# Sequence variants of a minibinder against HspQ

The target was heat shock protein HspQ from Pseudomonadota.

Target sequence: MKKITINTAKFMIGQIVHHRRHDYRGVIVDVDSVFSGTNRWYSVMAKSKPPKNMPWYHILVDGEEHMTYVAERNLDHDMTSDPVDHPLLDLFFNERAKRLYYNSGSILN

Starting minibinder sequence: SLYYPPILIDNAGAIEAMKRAYTVEDLARLLKSVLSPEHRREAIEYLKGLREEPRDILPVIVYIKGKFFVVALTKEEVDELIRLLEEN

Co-folded model of the target and the binder:
């Protein structure tokens, strides 16, 4: 029997986070249970060598036009209430309450 | 673009069962035990939509009473989960 991987995640899709090492904020738009990039990408881009066996997040970077892919260890909660400025934001979410982006009329309404 | 809501479980007792699940069959058994027929159909539609993503390992998201779980499944494992959820 093949064991599946189940991880708890510290952050939710739509949550605003702060990157500890590079001091930027952004909004999470997707999550992987474990690092799901290539070994080549990891060796080139993940210079802090964060653990692969934890959640990794896709983030729209506030004030920029790009996304990042970040290990959970490198993220903190964003303690501001400021919105995120990103050209792709409206592709993912239509509303915001404080520090959380979401879609109205989804599961709970 | 379409957004498919993750699997939502309103039963805190499922948290420990989720932590102990080892196989796709365990996960299917848990979901069948806690989801209404309507919510089971919604979970199947979520999984079918997720299956269309270009990723090799798919993140199946389950929210249980404030706990956010991310299950790493291959496309084959998602297909198996769907099949099991469609069974009585």
């Amino acid at each position: 029997m093949k064991k599946i991987t189940i991880n708890t995640a510290k952050f939710m899709i739509g949550q605003i986070v702060h990157h500890r090492r590079h001091d930027y904020r952004g909004v999470i738009v997707d999550v992987d249970s474990v690092f799901s990039g290539t070994n080549r990408w990891y060796s080139v881009m993940a210079k802090s060598k964060p653990p692969k066996n934890m959640p990794w997040y896709h983030i729209l970077v506030d004030g920029e036009e790009h996304m990042t892919y970040v290990a959970e260890r490198n993220l903190d909660h964003d303690m501001t209430s400021d919105p995120v400025d990103h050209p792709l934001l409206d592709l993912f979410f239509n509303e915001r309450a404080k520090r959380l982006y979401y879609n109205s009329g989804s599961i709970l309404n | 673009s379409l957004y498919y809501p993750p699997i939502l479980i309103d039963n805190a007792g499922a948290i420990e069962a989720m932590k102990r699940a080892y196989t796709v069959e365990d996960l299917a058994r848990l979901l069948k035990s806690v989801l209404s027929p309507e919510h089971r159909r919604e979970a199947i539609e979520y999984l079918k939509g997720l299956r269309e993503e270009p990723r090799d390992i798919l993140p199946v998201i389950v929210y249980i009473k404030g706990k956010f779980f991310v299950v790493a499944l291959t496309k084959e494992e998602v297909d198996e989960l769907i099949r099991l959820l469609e069974e009585n």

All structures and binding effects described here were computed, and experiments would be needed to confirm them.

## Step 1: Tyr22Phe and Ala72Ile

Binder loop residue Tyr22, which lay against target Lys3 and shared a backbone hydrogen bond with target Ile4, became Phe. Ala72 in binder strand 3, backbone-paired with target Thr5, became Ile. The variant ranked far lower than the starting design, which remained the parent sequence. No reliable binding mode emerged, leaving the cause unresolved.

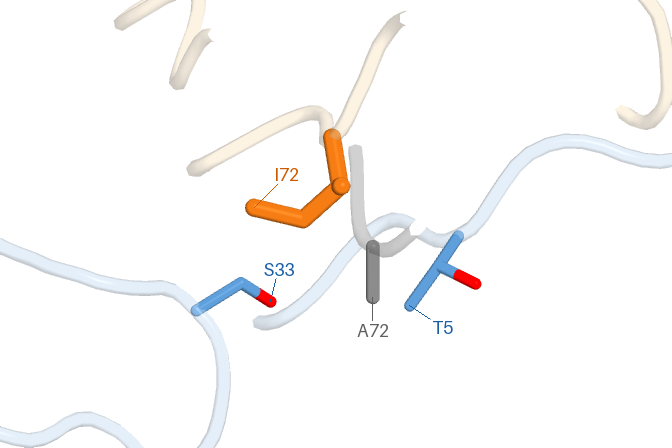
Ala72Ile beside target Thr5 and Ser33, with the old side chain gray, the new one orange and target residues blue. Here and below, any dashes link polar atoms that lie close in one sampled model; the text follows the consensus of the predictions, so the two can differ.

## Step 2: Pro59Ala and Ile61Ala

Alanine replaced Pro59 and Ile61 in binder strand 2, both of which touched target Val31. The pair was predicted to diminish binding. Ala59 only grazed target residues 31–33 and Ala61 made no lasting contact, suggesting that less surface was buried around target Val31.

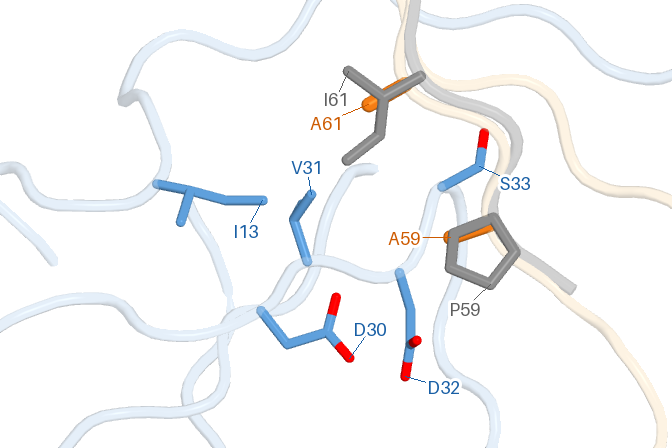
Pro59Ala and Ile61Ala with target Ile13 and Asp30 through Ser33.

## Step 3: Ala72Leu

Binder Ala72, the backbone partner of target Thr5, was changed to Leu. The calculation strongly disfavored this edit, and the binder could not be placed with confidence. Together with step 1, this suggested that a bulky side chain here may obstruct strand pairing.

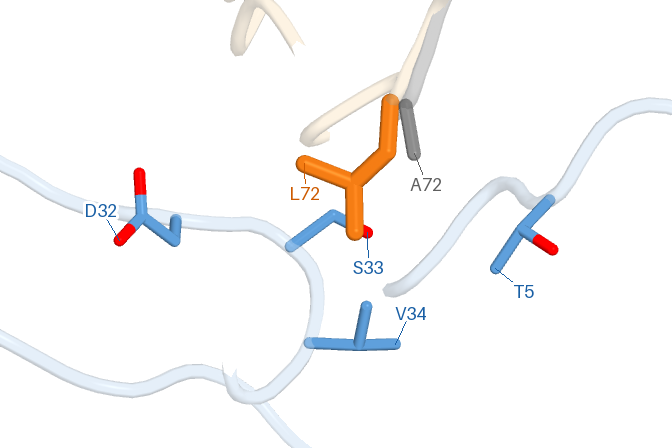
Ala72Leu, overlaid on the parent's pose, with target Thr5 and Asp32 through Val34.

## Step 4: Thr23Glu and Arg29Glu

Glutamate replaced binder Thr23, a loop residue touching target Met1, and Arg29, which had no regular partner from its place in binder helix 2. The result was a much poorer predicted binder. Glu23 still touched target Met1 and Glu29 remained unengaged. Binder Leu27 lost target Ile4, while binder Ile61 gained target Ile13. The added negative charge may have disturbed helix 2, but neither edit was tested alone.

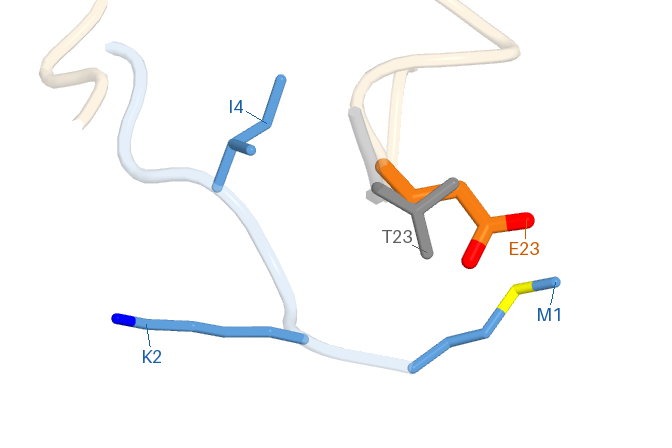
Thr23Glu with target Met1, Lys2 and Ile4.

## Step 5: Pro59Tyr and Val70Asn

Binder Pro59, next to target Val31, became Tyr, and Val70 in strand 3 became Asn. The valine had rested on target Val31 and Ser33, with its backbone hydrogen-bonded to target Asn7 and Ser33. These edits were predicted to be strongly deleterious, and no dependable complex was obtained. A polar amide in a packing site or crowding by tyrosine could have been responsible.

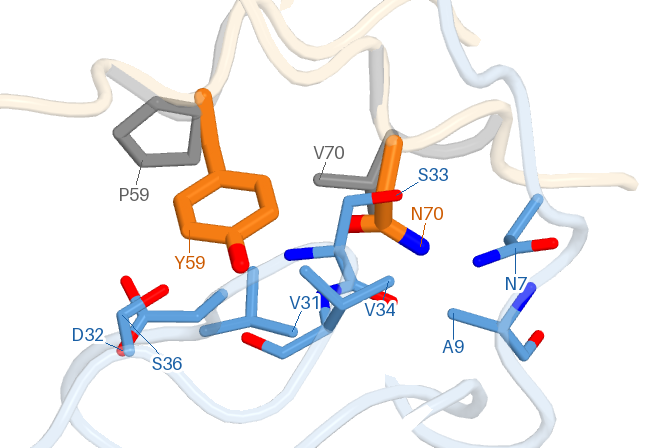
Val70Asn and Pro59Tyr, overlaid on the parent's pose, with target Asn7, Ala9 and Val31 through Val34.

## Step 6: Tyr22Gln and His39Arg

Binder Tyr22, which contacted target Lys3 and Ile4, became Gln, while His39 in helix 3, without a regular target partner, became Arg. This variant ranked higher and became the parent sequence. Gln22 preserved both the packing and the backbone hydrogen bond, so neither required an aromatic ring. Arg39 added no interaction, and the contacts did not explain the gain.

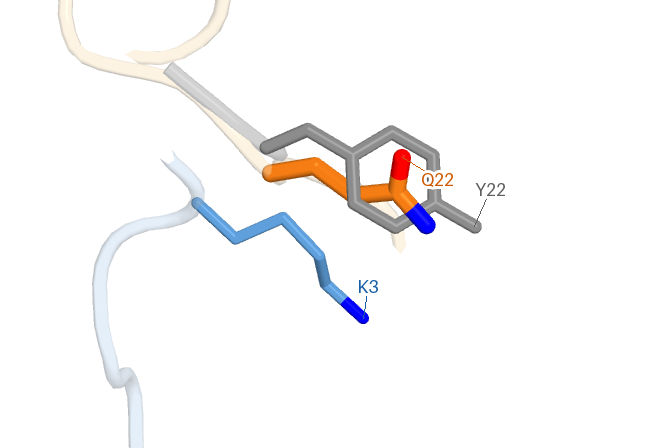
Tyr22Gln beside target Lys3.

## Step 7: Glu80Lys

Glu80 in binder helix 4, which did not engage HspQ, was changed to Lys. The charge reversal was predicted to be neutral and was not retained. Lys80 also stayed clear of the target, probably explaining why its charge mattered little.

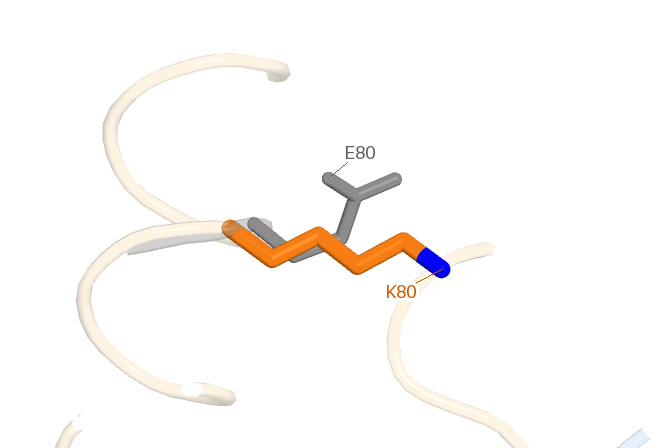
Glu80Lys, with no target residue near enough to be drawn.

## Step 8: Ile61His

Histidine replaced Ile61, which leaned on target Val31 from binder strand 2. This single edit was predicted to boost binding greatly and joined the parent sequence. His61 formed a hydrogen bond to the backbone of target Val31. Binder Tyr63, Phe68 and Val70 picked up contacts with target Met12, Val31 and Asp32, respectively, while binder Phe69 lost target Thr8. The imidazole probably satisfied a polar backbone group, as an aliphatic side chain could not, and helped seat the neighboring residues.

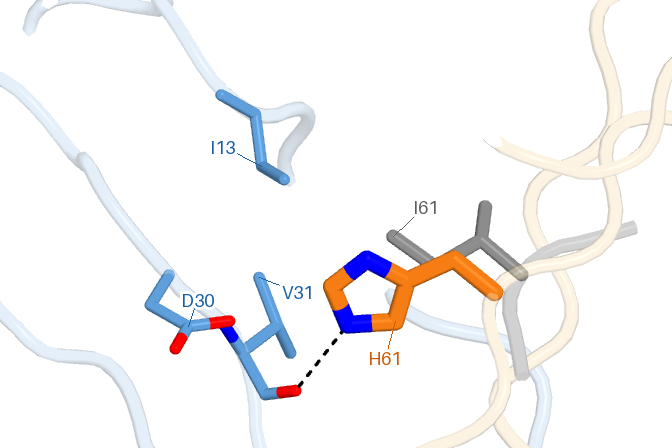
Ile61His with target Ile13, Asp30 and Val31.

## Step 9: Val70Met and Glu77Met

Methionine replaced binder Val70, which covered target residues 31–33, and Glu77 in helix 4, which only brushed target Ile4. The variant ranked far below the parent sequence. Met70 stayed paired with target Asn7 and additionally reached target Ala9 and Pro55, but lost its backbone hydrogen bond to target Ser33. Met77 touched target Lys2. A distorted fit at position 70 may have outweighed the added packing, although the edits were not separated.

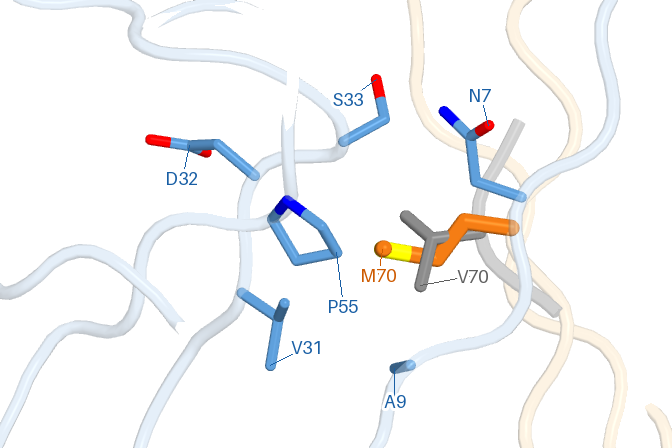
Val70Met with target Asn7, Ala9, Val31 through Ser33, and Pro55.

## Step 10: Phe68Tyr and Leu73Ala

In binder strand 3, Phe68 became Tyr and Leu73 became Ala. Phe68 had been backbone-paired with target Ala9 and nestled among target Ala9, Met12, Ile13 and Val31, while Leu73 had touched target Ile4. The combination was a poorer predicted binder. Tyr68 exchanged target Ile13 for Phe11, Ala73 no longer reached HspQ, and binder Val70 lost target Asp32. A hydroxyl may be ill suited to the nonpolar patch around position 68.

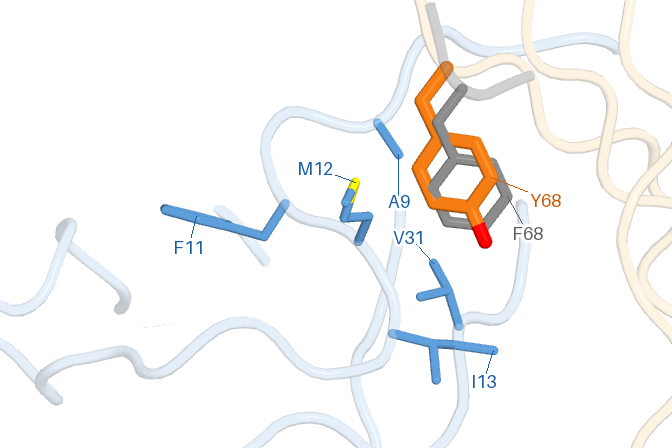
Phe68Tyr with target Ala9, Phe11, Met12, Ile13 and Val31.

## Step 11: Arg39Tyr and Leu73Ala

Binder Leu73, adjoining target Ile4, was again shortened to Ala, this time with Tyr replacing the unengaged Arg39. The ranking was essentially unchanged, and neither edit was kept. Neither new residue held a target contact, but binder Glu77 settled against target Ile4, perhaps compensating for the leucine. This pointed to Phe68Tyr as the likelier liability in step 10, without isolating it.

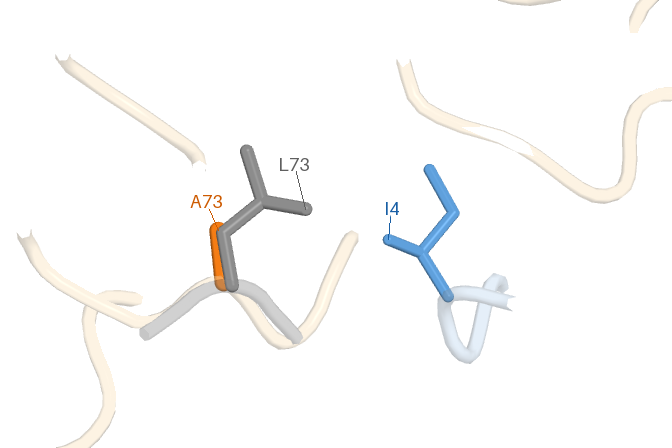
Leu73Ala beside target Ile4.

## Step 12: Val70His

Binder Val70, paired with target Asn7 and seated on target residues 31–33, was changed to His. The edit was predicted to diminish binding sharply, and no well-defined binding mode remained. This site appeared to suit compact, nonpolar valine, which also favors strand geometry, better than a larger polar ring.

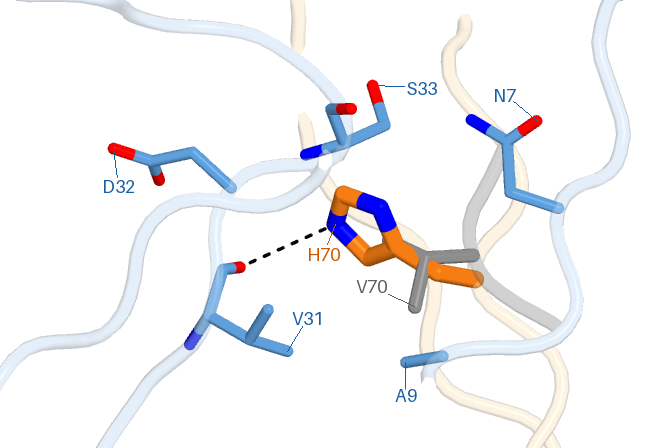
Val70His with target Asn7, Ala9 and Val31 through Ser33.

## Step 13: Tyr4Arg and Tyr63Ile

Binder Tyr4, a loop residue with no persistent contact, became Arg, and Tyr63 in strand 2, which touched target Met12, became Ile. The calculation favored the pair, and both entered the parent sequence. Ile63 kept the contact with target Met12. Although Arg4 found no partner, binder Ser1 gained a hydrogen bond to target Asn103, and binder Leu2 gained packing and a backbone hydrogen bond with target Leu91. Engagement of the binder's N-terminus plausibly provided the benefit, which could not be assigned to either edit.

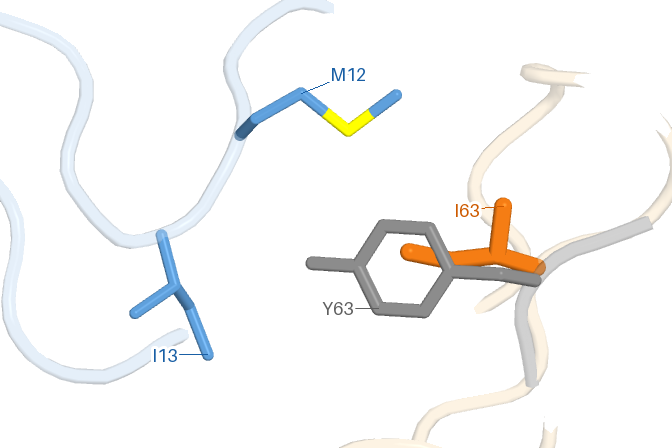
Tyr63Ile with target Met12 and Ile13.

## Step 14: Phe68Lys and Val70Trp

Lys replaced binder Phe68, which sat among target Ala9, Met12, Ile13 and Val31, and Trp replaced Val70, which covered target residues 31–33. The edits were predicted to be deleterious. Lys68 hydrogen-bonded to the backbone of target Val31 but left Met12 and Ile13, while Trp70 lay against target residues 7–9, Ser33 and Pro55. The binder shifted, gaining contacts with target Ile107 and Leu108 but losing hydrogen bonds from its own N-terminus. The shift may have accommodated tryptophan at the expense of existing interactions.

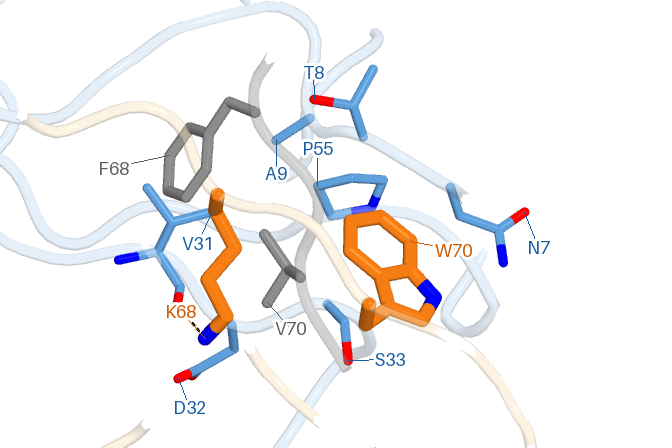
Val70Trp and Phe68Lys with target Asn7 through Ala9, Val31 through Ser33, and Pro55.

## Step 15: Ile63Leu and Glu77Phe

Binder Ile63, in contact with target Met12, became Leu, and Glu77, which skimmed target Lys2 and Ile4, became Phe. The variant ranked about level with the parent sequence, which was retained. Phe77 packed against both target residues, whereas Leu63 scarcely reached target Met12. Target Ile13 traded binder Phe68 for His61, and binder Gln22 lost target Lys3. Gains and losses may have canceled.

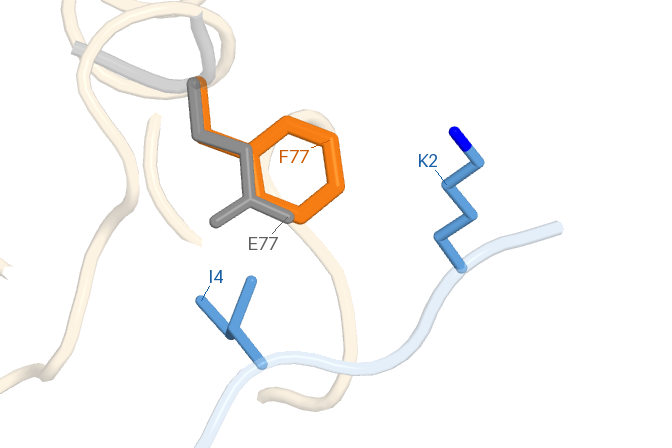
Glu77Phe with target Lys2 and Ile4.

## Step 16: Pro59Val and Thr74Ser

Val replaced binder Pro59, now only in glancing contact with target residues 30–33, and Ser replaced loop residue Thr74, which brushed target Lys2. Predicted binding was about the same, so neither edit was carried forward. Val59 met target Asp32, but binder Val70 lost that contact. Near target Asp30, both a salt bridge from binder Arg55 and a like-charge approach by binder Glu53 disappeared, possibly offsetting each other.

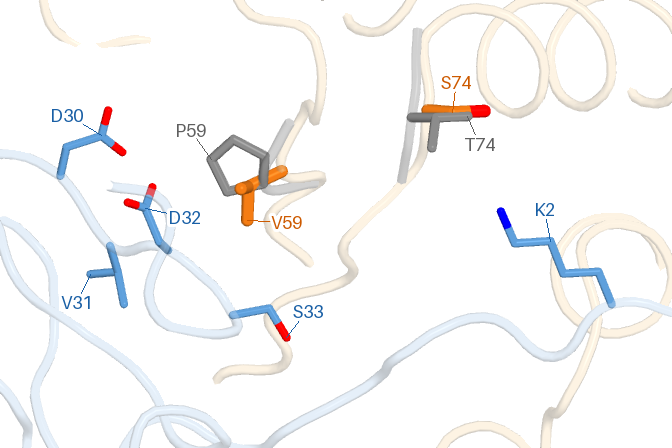
Pro59Val and Thr74Ser with target Lys2 and Asp30 through Ser33.

## The resulting design and its interface

The best design came from step 13 and ranked far higher than the start. It carried Tyr4Arg, Tyr22Gln, His39Arg, Ile61His and Tyr63Ile, and its interface was predicted with confidence.

Final sequence: SLYRPPILIDNAGAIEAMKRAQTVEDLARLLKSVLSPERRREAIEYLKGLREEPRDILPVHVIIKGKFFVVALTKEEVDELIRLLEEN

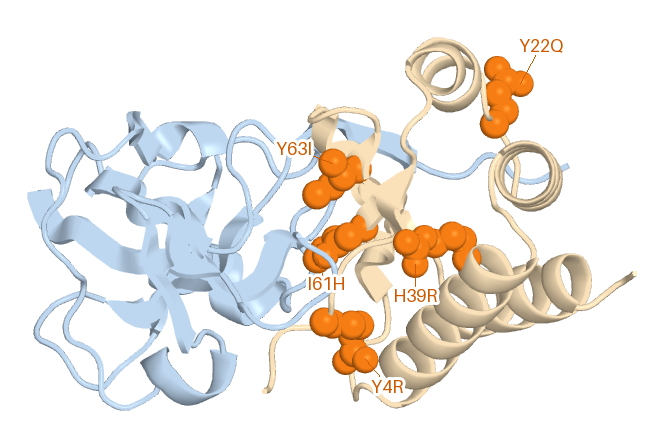
The final complex, with HspQ pale blue, the binder pale orange and side chains differing from the start as orange spheres.

The predictions favored a binder whose strand residues 68, 70 and 72 paired with the backbone of target Ala9, Asn7 and Thr5. The preferred side chains were nonpolar, aromatic Phe at 68, compact Val at 70 and small Ala at 72. Histidine at binder position 61, hydrogen-bonded to the backbone of target Val31, gave the clearest individual benefit. Supporting contacts included a hydrophobic residue at 63 against target Met12, binder Arg55 bridging target Asp30 and Asp32, the backbone of binder residue 22 on target Ile4, and the binder's N-terminus along target Leu91 through Phe93.

The calculations argued against bulk at binder position 72 and larger or polar residues at 70, even when these added contacts. On the weaker evidence of paired edits, they also disfavored polar groups at 68, alanines at both 59 and 61, and glutamates at both 23 and 29.